The target is a DUF2384 domain-containing protein from Actinomycetota.

Target sequence: MASPATAFGSITETDVRRGVPVTSVSAAAAALQLPVAEVLEWLSISPRTWVRRKQQGVLDVLEGDRVARLHRLVRRAQAILGGVAEGRTWLTTPQHALHRRTPLAVAATEVGADAVFQLLGRIEHGVFS

Starting nanobody (VHH), numbered sequentially along the chain: QVQLVESGGGLVQAGGSLRLSCAASGNIDGVNIMGWYRQTPGSQRELVATIIMIPGVGAGNTNYVDSVKGRFTISGDNAKNTVYLQMSSLKPEDTAVYYCNLKNFDSPPPNDEVYWGQGTQVTVSS

In silico complex, binder last:
Amino acid sequence: MASPATAFGSITETDVRRGVPVTSVSAAAAALQLPVAEVLEWLSISPRTWVRRKQQGVLDVLEGDRVARLHRLVRRAQAILGGVAEGRTWLTTPQHALHRRTPLAVAATEVGADAVFQLLGRIEHGVFS
Amino acid sequence: QVQLVESGGGLVQAGGSLRLSCAASGNIDGVNIMGWYRQTPGSQRELVATIIMIPGVGAGNTNYVDSVKGRFTISGDNAKNTVYLQMSSLKPEDTAVYYCNLKNFDSPPPNDEVYWGQGTQVTVSS
């Protein structure tokens, strides 16, 4: 039960510059119970690029930045909603507040990610109000 | 819309227990925060406990005001869209009208929806 959760929230600006490990992609896929290919699509990493990244062991800066955002999103959803299953189900279920798209799909762009983080913030506020 | 029906209130001796129920009906898709608030005459409603209700998974995180921690337990049944407040070790200070609350976050922002029940009286005698 240990360990994969530690991959979330540990990706710093320095980590992105030095190269985020390709295992961060598998960690997100596992947390979301999605095929790695679907997470790669979210990250805009083609299958050909992925072969090369696996050989290199690390992502490039832009890919690393995106996976860092994904990790932060997953960890935030888990923390607010209650855990791994709660975060996963919310992130992968269409939300009317997001025009019937999943939070995961909306968060594939930076502007969309802001909207999803704001929604999580409103839920968090509702817990303590 | 959404309707909330509380039940389970009444008169109980100090040290006793009660279990409140709140059943939600209507359009309650998406994540809901349900909870209990209480109010005495002349005061504002105060938060007692909240629980997150997540379709497909069940109940998520809970929160309690400090004065009820260890005495009250909130729980949820997603299949029935119902939340419960198990109140134990009741004190005269717990006497209040208890209101069920539901906050729905499925509406487009900024229009989160908030619903209240009619309330159920809890009276704790010494």

Every structure and binding outcome here is a computed prediction, with no affinity measurement behind it.

The first round swapped the binder's I33→V in CDR1 and I52→L in CDR2, and predicted binding was about unchanged. V33 still lay against the target's G126 and V127 but no longer reached I123. L52 picked up I123 while keeping the contacts with target L81 and V127. This nonpolar patch apparently tolerated a reshuffling of aliphatic side chains. The starting design remained the incumbent.

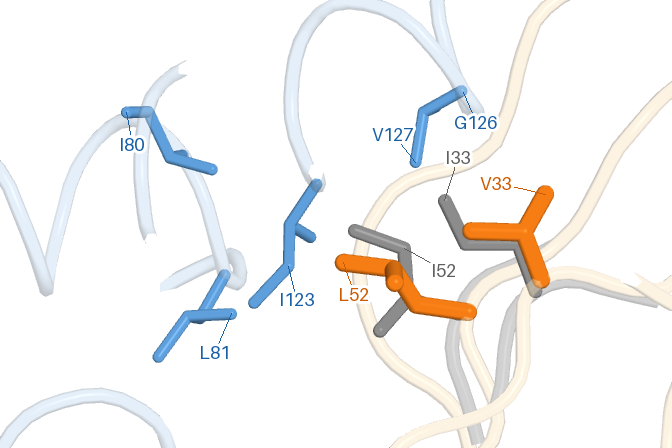
I33→V and I52→L near target L81, I123, G126 and V127, with old side chains gray, new ones orange and target residues blue. The close-ups each come from a single predicted structure, whose polar contacts are dashed; the description keeps to bonds found in a majority of the models.

Round two tried I54→V in CDR2 and came out level in the prediction. Valine met the same target residues as isoleucine, L81 and E86, so the extra carbon seemed dispensable. The swap was not kept.

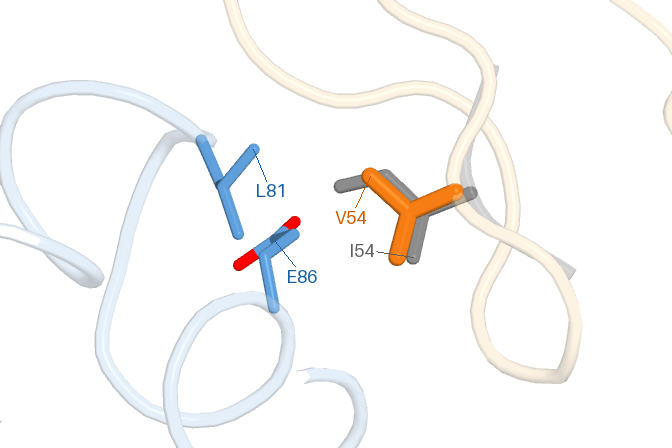
I54→V beside target L81 and E86.

With I52→F and the CDR3 swap D112→N, round three gave a poorer predicted binder. The ring added contacts with target I80 and I123, but the binder's T50 lost its hydrogen bond to the backbone of target V127. Neutral N112 formed a hydrogen bond to target R122 where aspartate had made a salt bridge. Either crowding or the missing charge could have been responsible.

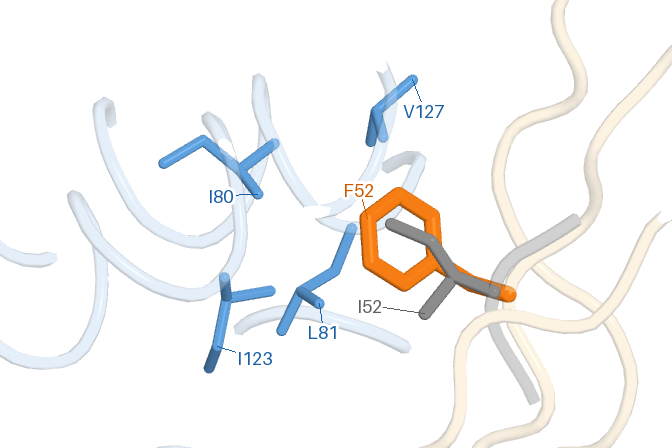
I52→F among target I80, L81, I123 and V127.

Round four combined T50→M and I52→M in CDR2, and the design fell far behind in the prediction. M52 spread over target I80, L81, I123 and V127. M50, however, lacked the hydroxyl for bonding to the V127 backbone and only grazed that residue, while the binder's framework Y37 let go of target S129. Two long side chains may have fitted poorly so close together, though neither was tested alone.

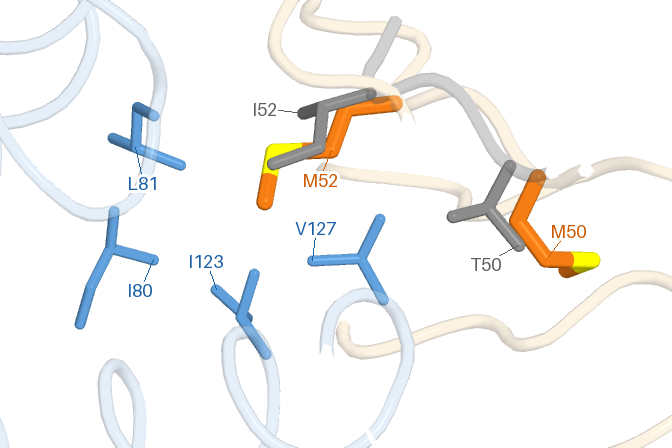
T50→M and I52→M near target I80, L81, I123 and V127.

I33→N, in round five, made the nanobody far less likely to bind, by the model. Isoleucine had covered target I123, G126 and V127, whereas asparagine only brushed the latter two. The binder's T50 and I52 also lost their hold on V127. A polar amide was probably a poor match for this greasy surface, and the disturbance extended to its neighbors.

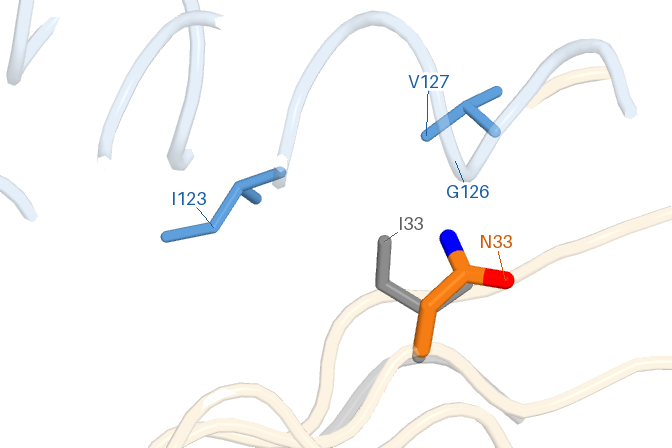
I33→N facing target I123, G126 and V127.

Round six made the CDR3 swap P109→D, with no real change in predicted binding. Proline had rested against target R122. Aspartate might have paired with that arginine, but it found no lasting partner on the target. The proline contact therefore seemed to matter little, and the incumbent stayed.

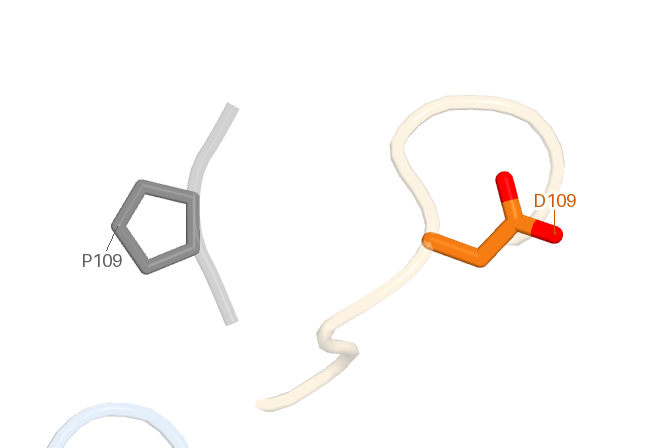
P109→D, with the old binder laid onto the new pose and no target residue close enough to draw.

In round seven, D29→S in CDR1 produced a better predicted binder, which became the incumbent. Neither side chain touched the target consistently. The binder's V31 gained a contact with target I123, but it had also done so in the first two rounds without benefit. Removing a negative charge may have helped, although the contacts did not explain the gain.

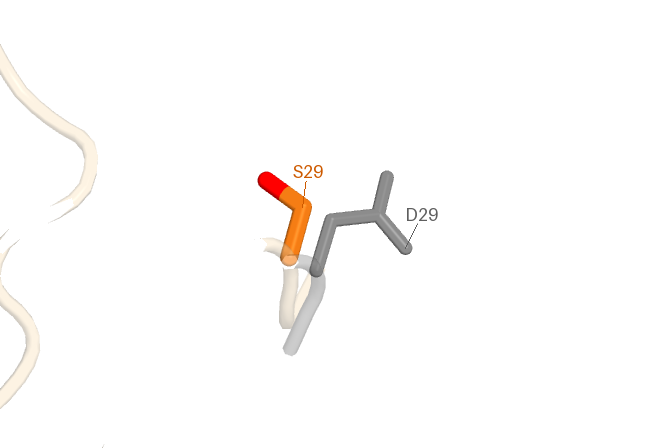
D29→S, with no target residue near enough to be shown.

Round eight paired I33→W with D112→Y and was much less likely to bind than the new incumbent, by the model. W33 made a hydrogen bond to the backbone of target I123 and still touched V127, but the binder's T50 and I52 lost their contacts with V127. Y112 gave up the salt bridge to target R122 for a hydrogen bond to S129. The large rings plausibly forced a poorer fit that new hydrogen bonds could not offset.

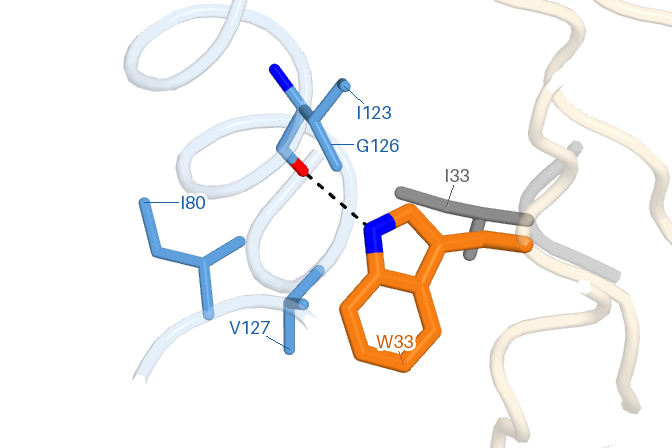
I33→W near target I80, I123, G126 and V127.

The swaps of round nine, I33→F and D106→G in CDR3, gave a much poorer predicted binder. Of isoleucine's partners on the target, F33 retained only G126, and the binder's Y37 and L47 came away from target S129 and F128. G106 kept the backbone hydrogen bond with target A97 but lost aspartate's hydrogen bond and packing with H96. An oversized ring, a looser loop or both may have been the cause.

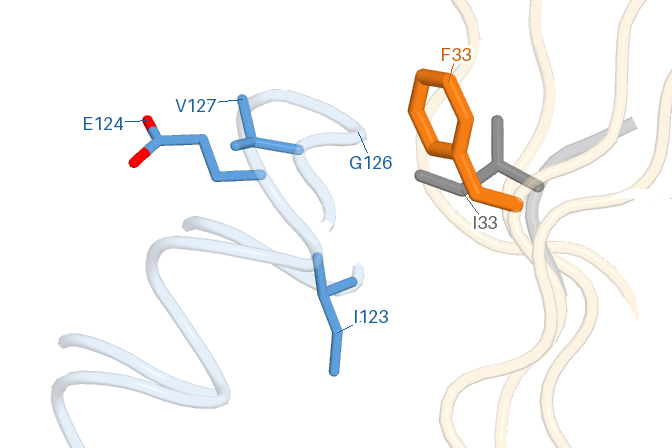
I33→F near target I123, E124, G126 and V127.

Round ten, with K103→N and P108→N in CDR3, came out behind in the prediction. Lysine had lain along target G126, which the shorter asparagine hardly reached. Proline had sat against target A97 and H99, while N108 met H96 instead, and the binder's D106 lost its backbone bond with A97. Proline's rigidity may have helped position the loop, but its effect could not be separated from the lysine's.

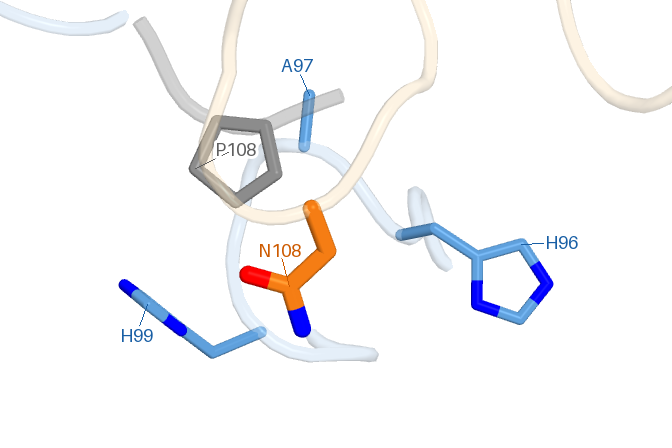
P108→N beside target H96, A97 and H99.

Round eleven introduced I33→L and P109→S, and the design was about as likely to bind as the incumbent, by the model. Like valine earlier, L33 kept target G126 and V127 while dropping I123. S109 left target R122, as aspartate had. The binder's T50 lost its hydrogen bond to V127, while its K103 gained one to the G126 backbone. Position 33 again appeared to accept a modest aliphatic residue, but neither swap was retained.

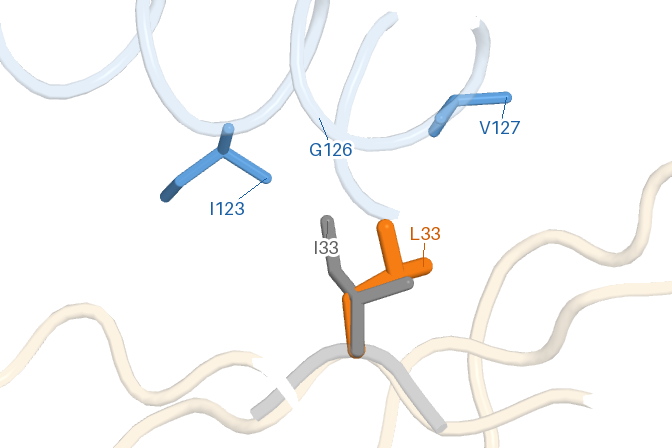
I33→L against target I123, G126 and V127.

In round twelve, I52→T alone yielded a poorer predicted binder. Isoleucine had nestled against target L81 and V127, whereas threonine only skimmed those residues and I80. Although similarly branched, threonine is smaller and more polar, and it probably left this hydrophobic site underfilled.

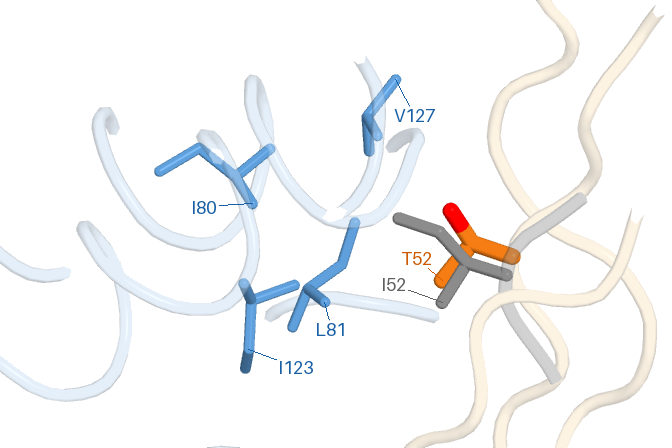
I52→T near target I80, L81, I123 and V127.

Round thirteen joined N32→T with I33→V in CDR1 and came out ahead in the prediction, so both swaps entered the incumbent alongside S29. Position 32 had no persistent target contact before or after, and V33 kept target G126 and V127 without I123. Elsewhere in the binder, L47 reached target S129, T50 settled against V127, and N63 formed a hydrogen bond to the V127 backbone. The target's C-terminal end may have seated more snugly. V33 had brought no gain when paired with L52, and T32 was never tried alone, so the credit belonged to the pair.

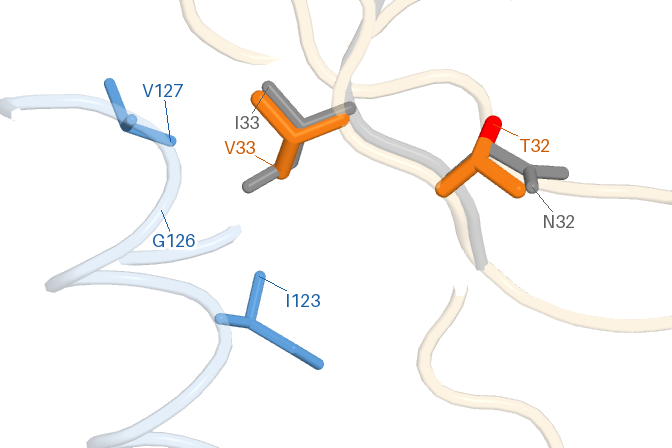
N32→T and I33→V near target I123, G126 and V127.

Round fourteen applied I52→T to this updated incumbent, and the result was less likely to bind, by the model. Firm contact with target L81 and V127 once more dwindled to a light touch, and the binder's L47 lost target F128. The same result in two backgrounds strengthened the case for a larger nonpolar side chain here.

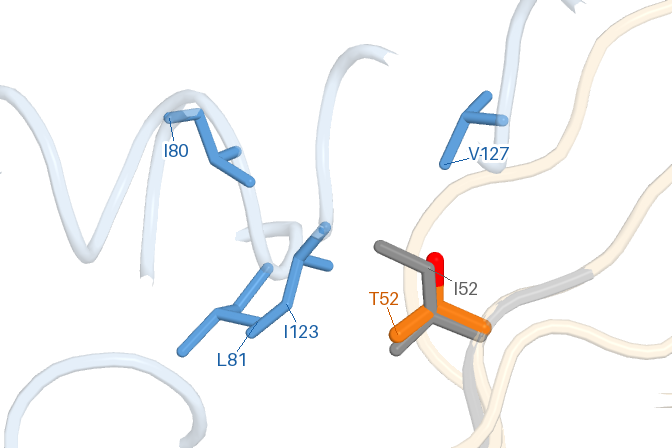
I52→T in the updated nanobody, near target I80, L81, I123 and V127.

V57→A in CDR2, the swap in round fifteen, left the prediction essentially where it was. Alanine kept the contact with target T89 and lost the one with E86, which suggested that this contact contributed little. The incumbent kept its valine.

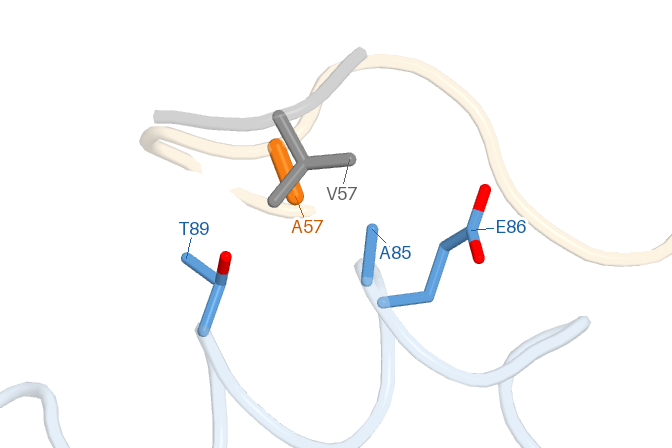
V57→A beside target A85, E86 and T89.

Round sixteen tested G58→P in CDR2 and proved neither a better nor a poorer predicted binder. Neither residue engaged the target steadily. The binder's I52 gained contacts with target I80 and I123, perhaps through a change in loop shape, but this was not enough to displace the incumbent.

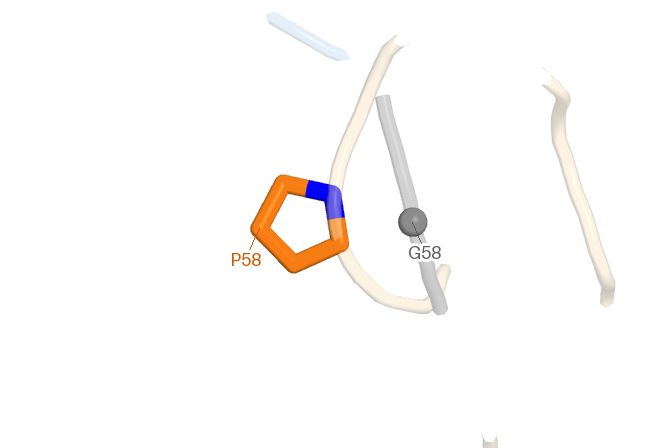
G58→P, with no target residue within drawing range.

The best design was thus the one from round thirteen, carrying D29→S, N32→T and I33→V. It was a better predicted binder than the start, with a confidently modelled interface. In that final model, its S29 also formed a hydrogen bond to target H96, a contact not seen when the swap was first made.

Final sequence: QVQLVESGGGLVQAGGSLRLSCAASGNISGVTVMGWYRQTPGSQRELVATIIMIPGVGAGNTNYVDSVKGRFTISGDNAKNTVYLQMSSLKPEDTAVYYCNLKNFDSPPPNDEVYWGQGTQVTVSS

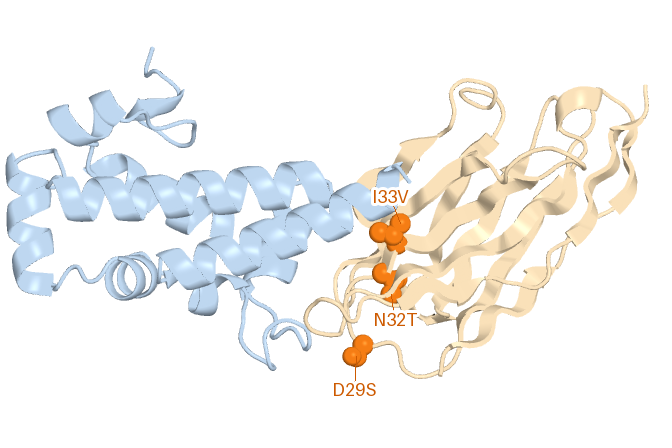
The whole final complex, with the target pale blue, the binder pale orange and side chains that differ from the start shown as orange spheres.

For this target, the predictions favored aliphatic side chains over the patch formed by its L81, I123, G126 and V127. Binder position 33 accepted isoleucine, valine or leucine, and position 52 accepted isoleucine or leucine. Polar replacements, N33 and T52, were the clearest things to avoid, since each lowered predicted binding alone. Aromatics at either position and methionine at 52 also fared badly, though always alongside another swap.

Around that patch, the favored design used the binder's T50, N61, N63 and K103 to form hydrogen bonds to the target's backbone. In CDR3, D106 and P108 met the target's H96–H99 loop, and D112 supplied a negative charge opposite R122. Paired swaps that replaced T50, K103, D106, P108 or D112 all lowered predicted binding, so keeping those residues was the safer choice. Binder positions 54, 57, 58 and 109 tolerated the swaps tried without benefit. The predicted gains came from small changes in CDR1, with serine at 29 and the threonine–valine pair at 32 and 33.